# Nanobody design against the Obg domain

The target was the Obg domain of the GTPase Obg from Halorhodospira halophila.

Target sequence: MRFVDEVTFVVRAGDGGDGCVHFRREKYVPRGGPDGGDGGRGGSVYLEGDEGLNTLVDYRHDRFFSAESGEAGGGRQCTGRSGVDRILPVPVGTLVMDEGTGEVIGDVTRDGERLLVAAGGRGGLGNLHFKSSTNRAPRQSTEGTAGESRELRLELQLL

Starting nanobody, numbered sequentially along the chain: QVKLQESGGGLVQPGGSLRLSCASSVPISSFQFMGWYRQAPGKQRELVAGIVGSDLAFYADSVKGRFTISRDDAKNTVFLQMNSLTTEDTAVYYCNARIFRGGEAYNYWGQGTQVTVSS

This is the structural model for those sequences.
Amino acid sequence: MRFVDEVTFVVRAGDGGDGCVHFRREKYVPRGGPDGGDGGRGGSVYLEGDEGLNTLVDYRHDRFFSAESGEAGGGRQCTGRSGVDRILPVPVGTLVMDEGTGEVIGDVTRDGERLLVAAGGRGGLGNLHFKSSTNRAPRQSTEGTAGESRELRLELQLL
Amino acid sequence: QVKLQESGGGLVQPGGSLRLSCASSVPISSFQFMGWYRQAPGKQRELVAGIVGSDLAFYADSVKGRFTISRDDAKNTVFLQMNSLTTEDTAVYYCNARIFRGGEAYNYWGQGTQVTVSS
Repeated sequence: MRFVDEVTFVVRAGDGGDGCVHFRREKYVPRGGPDGGDGGRGGSVYLEGDEGLNTLVDYRHDRFFSAESGEAGGGRQCTGRSGVDRILPVPVGTLVMDEGTGEVIGDVTRDGERLLVAAGGRGGLGNLHFKSSTNRAPRQSTEGTAGESRELRLELQLL
Repeated sequence: QVKLQESGGGLVQPGGSLRLSCASSVPISSFQFMGWYRQAPGKQRELVAGIVGSDLAFYADSVKGRFTISRDDAKNTVFLQMNSLTTEDTAVYYCNARIFRGGEAYNYWGQGTQVTVSS
């Protein structure tokens, strides 16, 4: 039975923010220890079942959707803000596949059910994370990781 | 301030080719998406091609196989190679860049470049 409604579109989760290299500025101390904070996590992309929807038409014209990247870490041990997730409503009964691999990611079968389709990136580590007895003022940090990107194929199935 | 500038439009015969360029005032790696839209008279603006990251490209069905999107990060430029043009491709072509921040999608648009396919 053929179909009722089928679309493809691309999603991109947010990248993680970078960790910070930063050093404390303490009163009367000319050199401070490390205090660079971690980057925030990137937001993820989810599909969410919505029993009030019966078509995928909203996805035919605007074919790219993304979640927010996390922010870089800051000084004074400030963790970067994590990115906001992106929630995309779809009809209940939507089958979700990765268009590039052909694999089924999931099937959205209930109202309010969320299906993760692209995971946000991990935040990087600030220089505070690398403090040790042999490296008391580290100048290293790590970058945040890229969020996932996928081309999705959605099929709304009817009886 | 983000500024996008298209170039490369013009008049071409059916079957011909054009190459559009979109130059960005900021690094194009700062966007989550760059792409091309077009709008013919009396029609809604439609996606033509998009590129995400260095190598995930996607196309409208009407142009798949004929158009190729690419990017050059060193030049802060996105390109659209348009081959085998038909009169149905006549439109103003707009460059678009996107970022999702603070729960909102931000769209940046160029001013557009006219492509006219006519014999």

All structures and binding effects here are computed estimates that only experiments could confirm.

## Target residues 66–69 and the V10 strand

Step 1 was F100Y in the nanobody's CDR3, where the phenylalanine lay against target S66, A67, E68 and R86. After this mutation, predicted affinity was about the same, and the starting design remained the current lead. Y100 touched only target A67 and E68, and its hydroxyl found no hydrogen-bond partner on the target.

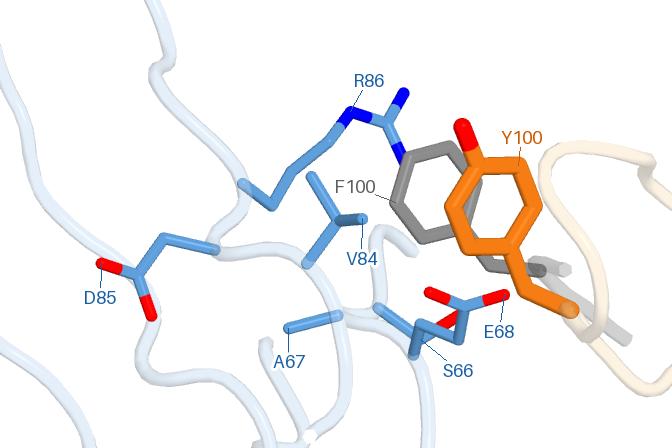
F100Y near target S66, A67, E68 and R86, with the old side chain gray, the new one orange and target residues blue. In every panel, a dashed line is a polar contact in that particular model; the text follows the consensus of the predictions, so the two can differ.

Step 2, F100Q, replaced the same ring with a flexible amide. Against the target, this made for an essentially unchanged binder in the model, and it was not kept. Q100 hydrogen-bonded to target S66, touched E68 and paired backbones with S69. Binder Q32 and G103 also gained hydrogen bonds, so polar contacts may have compensated for the lost ring.

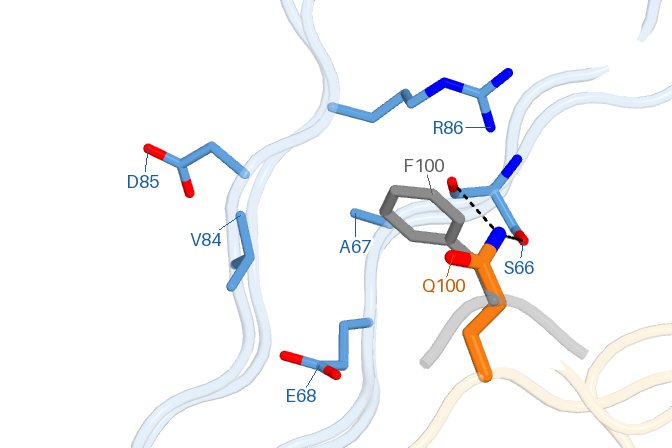
F100Q near target S66, A67, E68 and R86.

Step 3 was L56D in CDR2, where the leucine rested on target V10, S149 and R150. It seemed to leave predicted affinity far lower, and was discarded. The variant could not be reliably placed on the target. Although an aspartate might in principle pair with R150, this patch of strands probably needed the leucine's nonpolar surface, and covering a charge is costly.

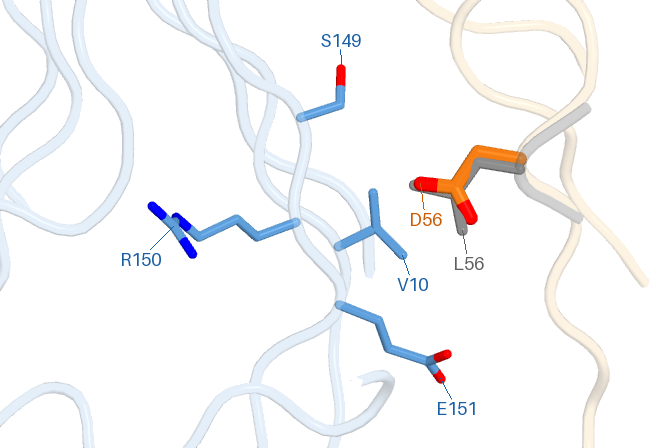
L56D, overlaid on the earlier pose, with target V10, S149, R150 and E151.

## CDR3 beside target D62 and E68

Step 4 was N107K, at a CDR3 position with no lasting target contact. After the mutation, predicted affinity was higher, and this variant became the current lead. K107 formed a salt bridge with target D62, already the partner of binder R98. The longer, positive side chain probably helped by reaching an acid that asparagine had not engaged.

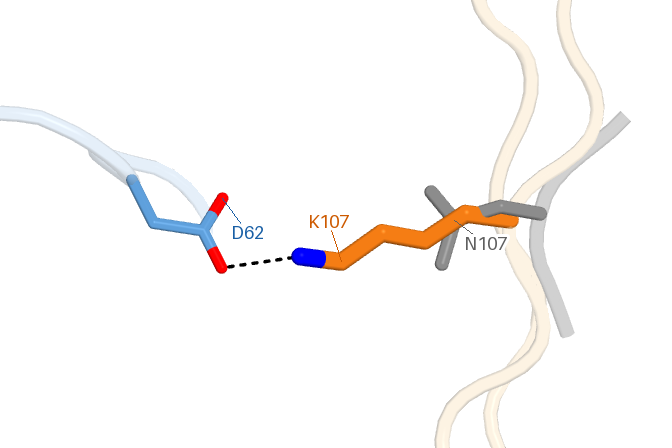
N107K with target D62.

Step 5 was G103R, at a CDR3 glycine that only brushed target V84. This made for a far worse predicted binder and was dropped. R103 formed a salt bridge with target E68 but sat near the positive target R81. Meanwhile, binder Q32 lost contacts with target F64, S66 and A67. That disturbance and the charge repulsion may have outweighed the new bridge.

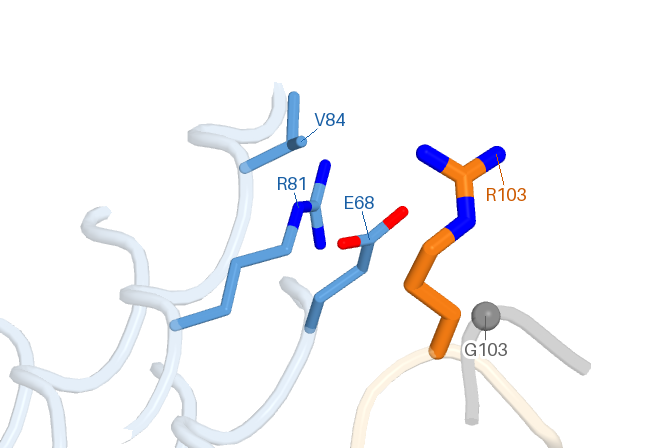
G103R with target E68, R81 and V84, the old binder overlaid on the new pose.

Step 6, G103N, put a smaller, neutral side chain at the same glycine. It appeared to leave computed affinity far lower, so the current lead stood. N103 still only grazed target V84, while binder F100 lost target A67 and E68, and binder Q32 lost its backbone hydrogen bond to target R12. In this version of CDR3, replacing glycine may have shifted the loop regardless of charge.

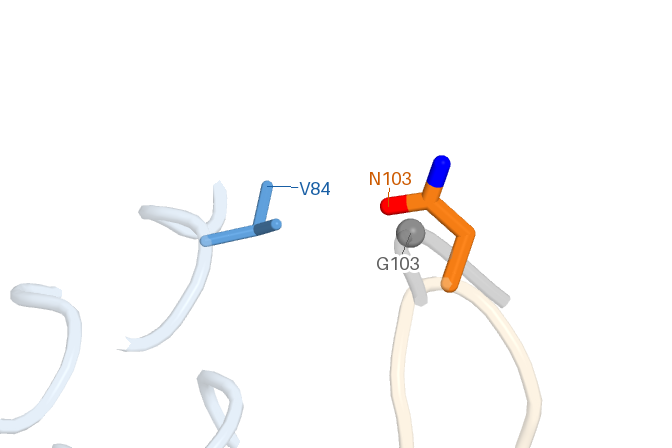
G103N with target V84.

Step 7 combined F33Y/R98S/R101L. In CDR1, F33 lay against target F64. In CDR3, R98 bridged to target D62 and both touched F64 and hydrogen-bonded to its backbone, while R101 skimmed target E68. After these mutations, predicted affinity was lower, and none was kept. Y33 retained F64 and L101 settled against E68, but S98 lost the salt bridge and hydrogen bond. That loss was a plausible cause, though it was not tested alone.

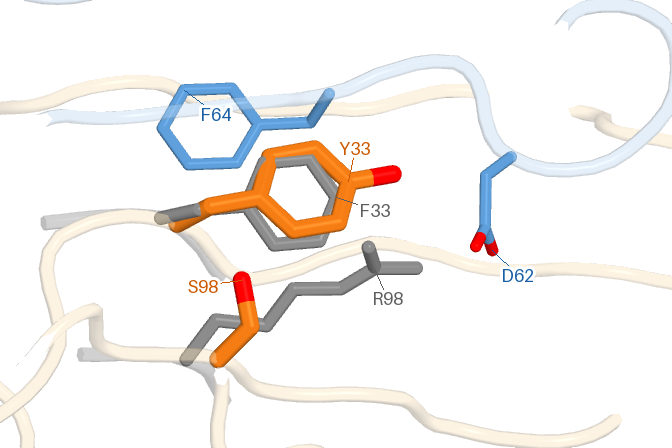
R98S and F33Y with target D62 and F64.

## Around target R63 and R12

Step 8 was Y59R in CDR2, where the tyrosine made only slight contact with target R63 in the current lead. The result was a worse binder in the model, and it was set aside. R59 found no stable partner, binder Q32 lost its backbone hydrogen bond to target R12, and binder L56 lost target S149. The local contacts did not explain these more distant changes.

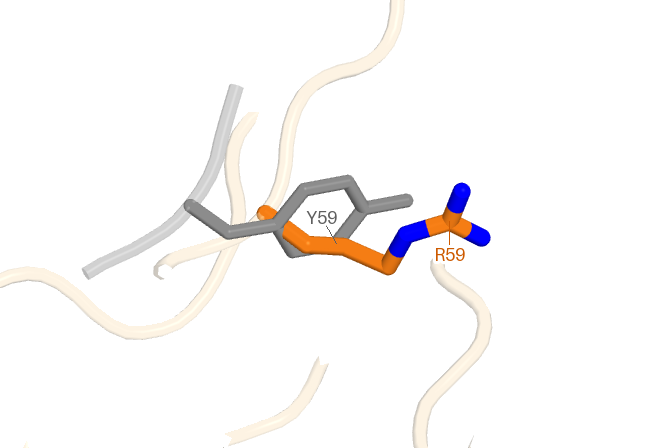
Close-up of Y59R, with no target residue near enough to be drawn.

Step 9 combined Q32L/G53Y/R98F. Q32, in CDR1, hydrogen-bonded to target R12, S66 and A67 and lay against F64. G53, in CDR2, grazed target R12, and R98 held target D62 and F64. The set seemed to leave predicted affinity far lower and was rejected. No dependable complex emerged. Removing polar side chains and adding bulk beside R12 could each have contributed.

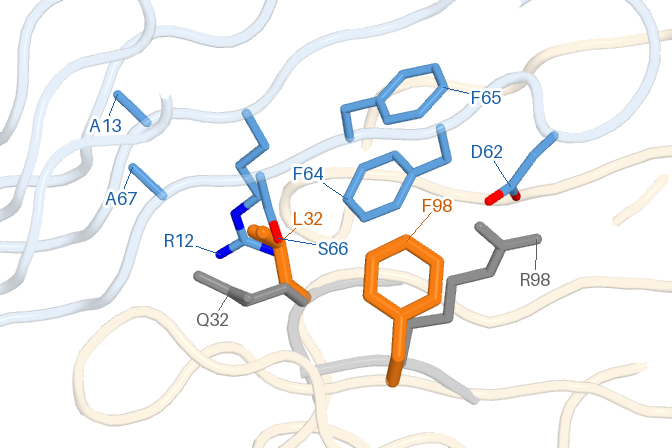
Q32L and R98F, overlaid on the earlier pose, near target R12, D62, F64, S66 and A67.

Step 10, Q32A, trimmed only the glutamine that linked target R12, F64, S66 and A67. After this mutation, computed affinity was far lower, and the current lead was retained. Again the model found no convincing binding position. Alanine, like leucine, lacks side-chain hydrogen-bonding groups, which suggested that the amide's bonds to target S66 and the A67 backbone anchored the interface.

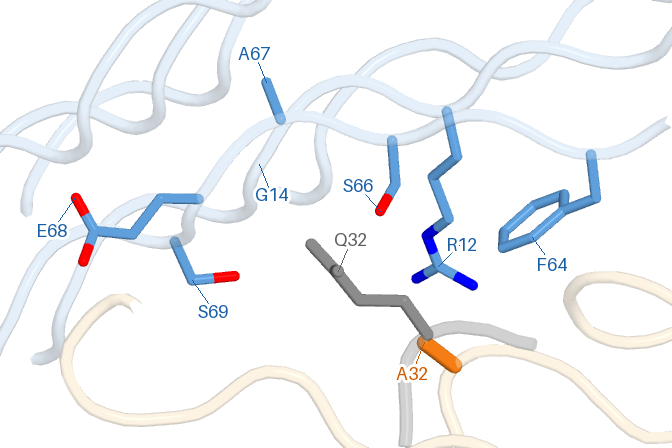
Q32A near target R12, F64, S66 and A67.

## Target R86 and the CDR2 edge

Step 11 was A105D, at a CDR3 alanine with no persistent target contact. Against the target, it made for a better predicted binder and became the current lead, carrying K107 along. D105 formed a salt bridge with target R86. It also lay near the negative target D62, but the attraction apparently outweighed that repulsion.

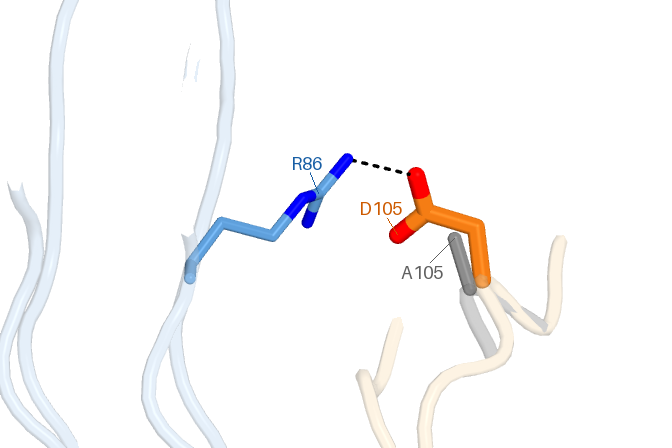
A105D with target R86.

Step 12 was F58Y in CDR2, where the ring rested on target V10. It appeared to leave modelled affinity lower and was not adopted. Y58 kept V10, touched target E151 and hydrogen-bonded to target R63. However, binder Q32 lost target R12, and binder L56 lost target S149. Accommodating the hydroxyl may have cost more elsewhere than it gained locally.

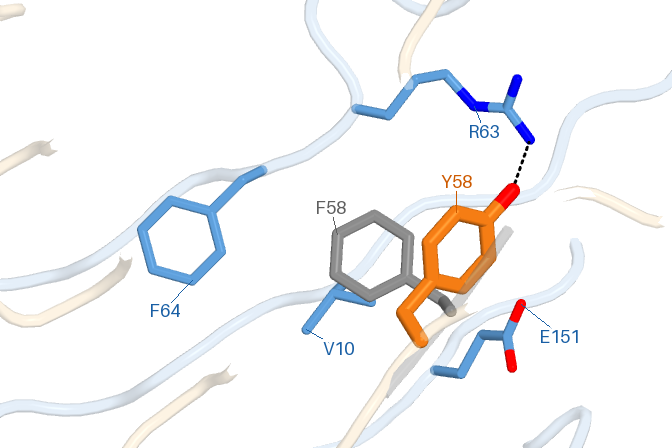
F58Y with target V10, R63, F64 and E151.

Step 13 was A57T, at a neighboring CDR2 residue that did not consistently touch the target. After the mutation, predicted affinity was about the same, so alanine stayed. T57 also made no steady contact, which probably explained the tolerance, although binder V52 lost touch with target V10.

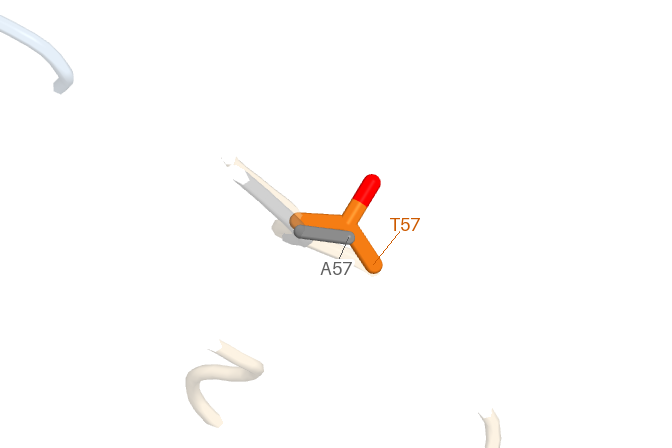
Close-up of A57T, with no target residue near enough to be drawn.

## The CDR loops from target V10 to R86

Step 14 combined F33M/F100R/G103N. F33 lay against target F64, F100 covered target S66, A67, E68 and R86, and G103 had no regular contact. Together they made for a better predicted binder, which became the current lead. M33 kept F64, R100 touched S66, A67 and R86 despite sharing R86's charge, and N103 brushed target V84.

These contacts did not explain the gain, and no single mutation could be credited. G103N had been strongly unfavorable in step 6, so its effect probably depended on its surroundings, which now included R100 and D105.

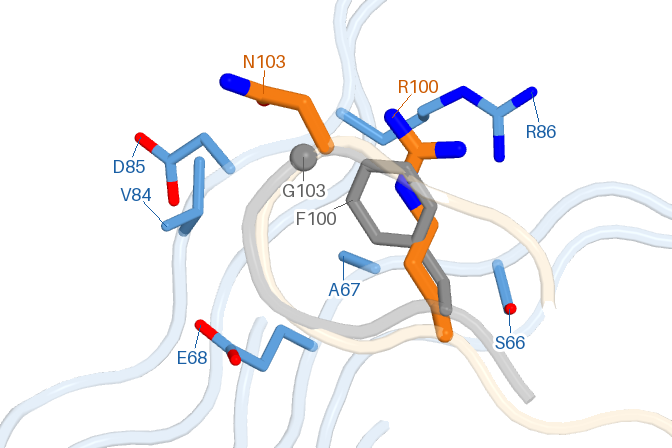
F100R and G103N near target S66, A67, E68, V84 and R86.

Step 15 combined F31I/F58Y/R101K. F31, in CDR1, grazed target R12, F58 lay against target V10 and R63, and R101 skimmed target E68. The combination seemed to leave predicted affinity lower and was dropped. Each new residue kept much the same contacts, but binder Q32 lost its packing against target R12. This echoed step 12 and made F58Y a suspect, without clearing the other mutations.

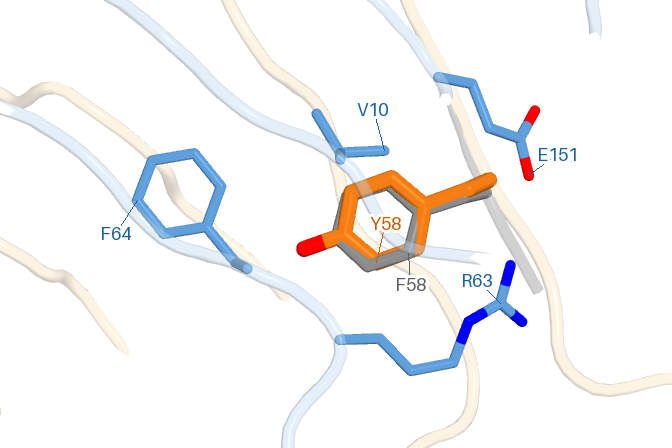
F58Y with target V10, R63, F64 and E151.

Step 16 was G102E in CDR3, where the glycine's backbone hydrogen-bonded to target E68. After this mutation, predicted affinity was about the same, and the current lead stood. E102 preserved the bond, probably because a backbone contact need not depend on the side chain.

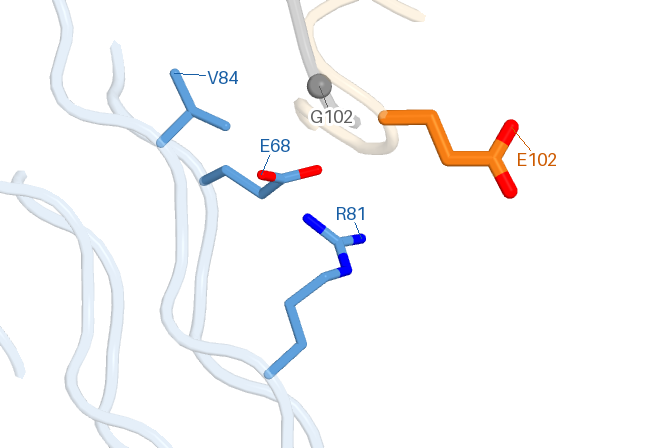
G102E with target E68, R81 and V84.

## What the target wants from a binder

The best design came from step 14 and carried F33M/F100R/G103N/A105D/N107K. It had a confidently modelled interface and was predicted to bind far better than the starting nanobody.

Final sequence: QVKLQESGGGLVQPGGSLRLSCASSVPISSFQMMGWYRQAPGKQRELVAGIVGSDLAFYADSVKGRFTISRDDAKNTVFLQMNSLTTEDTAVYYCNARIRRGNEDYKYWGQGTQVTVSS

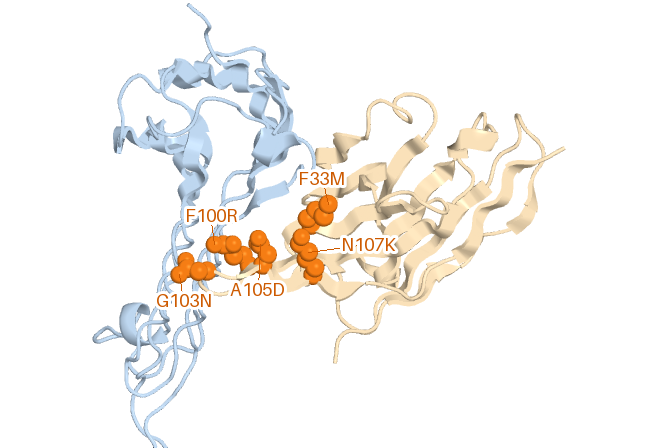
The whole final complex, with the target pale blue, the binder pale orange and side chains that differ from the start as orange spheres.

The predictions favored a glutamine at binder position 32, hydrogen-bonding to target S66 and A67 while its backbone held R12. Around it they favored nonpolar side chains: L56 against target S149 and R150, F58 against V10 and R63, and methionine or phenylalanine at 33 against F64. Binder V52 and framework L47 also contributed contacts, but were never varied.

In CDR3, the predictions favored charges complementary to the target's: D105 opposite R86, and R98 opposite D62, although R98 was changed only in combinations. K107 also improved the prediction, but its bridge to D62 was not evident in the final model. Position 100 accepted aromatic or long polar side chains, and positions 57 and 102 tolerated the mutations tried.

The predictions argued against removing the amide at 32, or placing aspartate at 56, tyrosine at 58 or arginine at 59. Replacing G103 alone was also disfavored, with asparagine succeeding only in a combination. A new salt bridge or hydrogen bond tended not to pay when it came at the expense of binder Q32's contacts.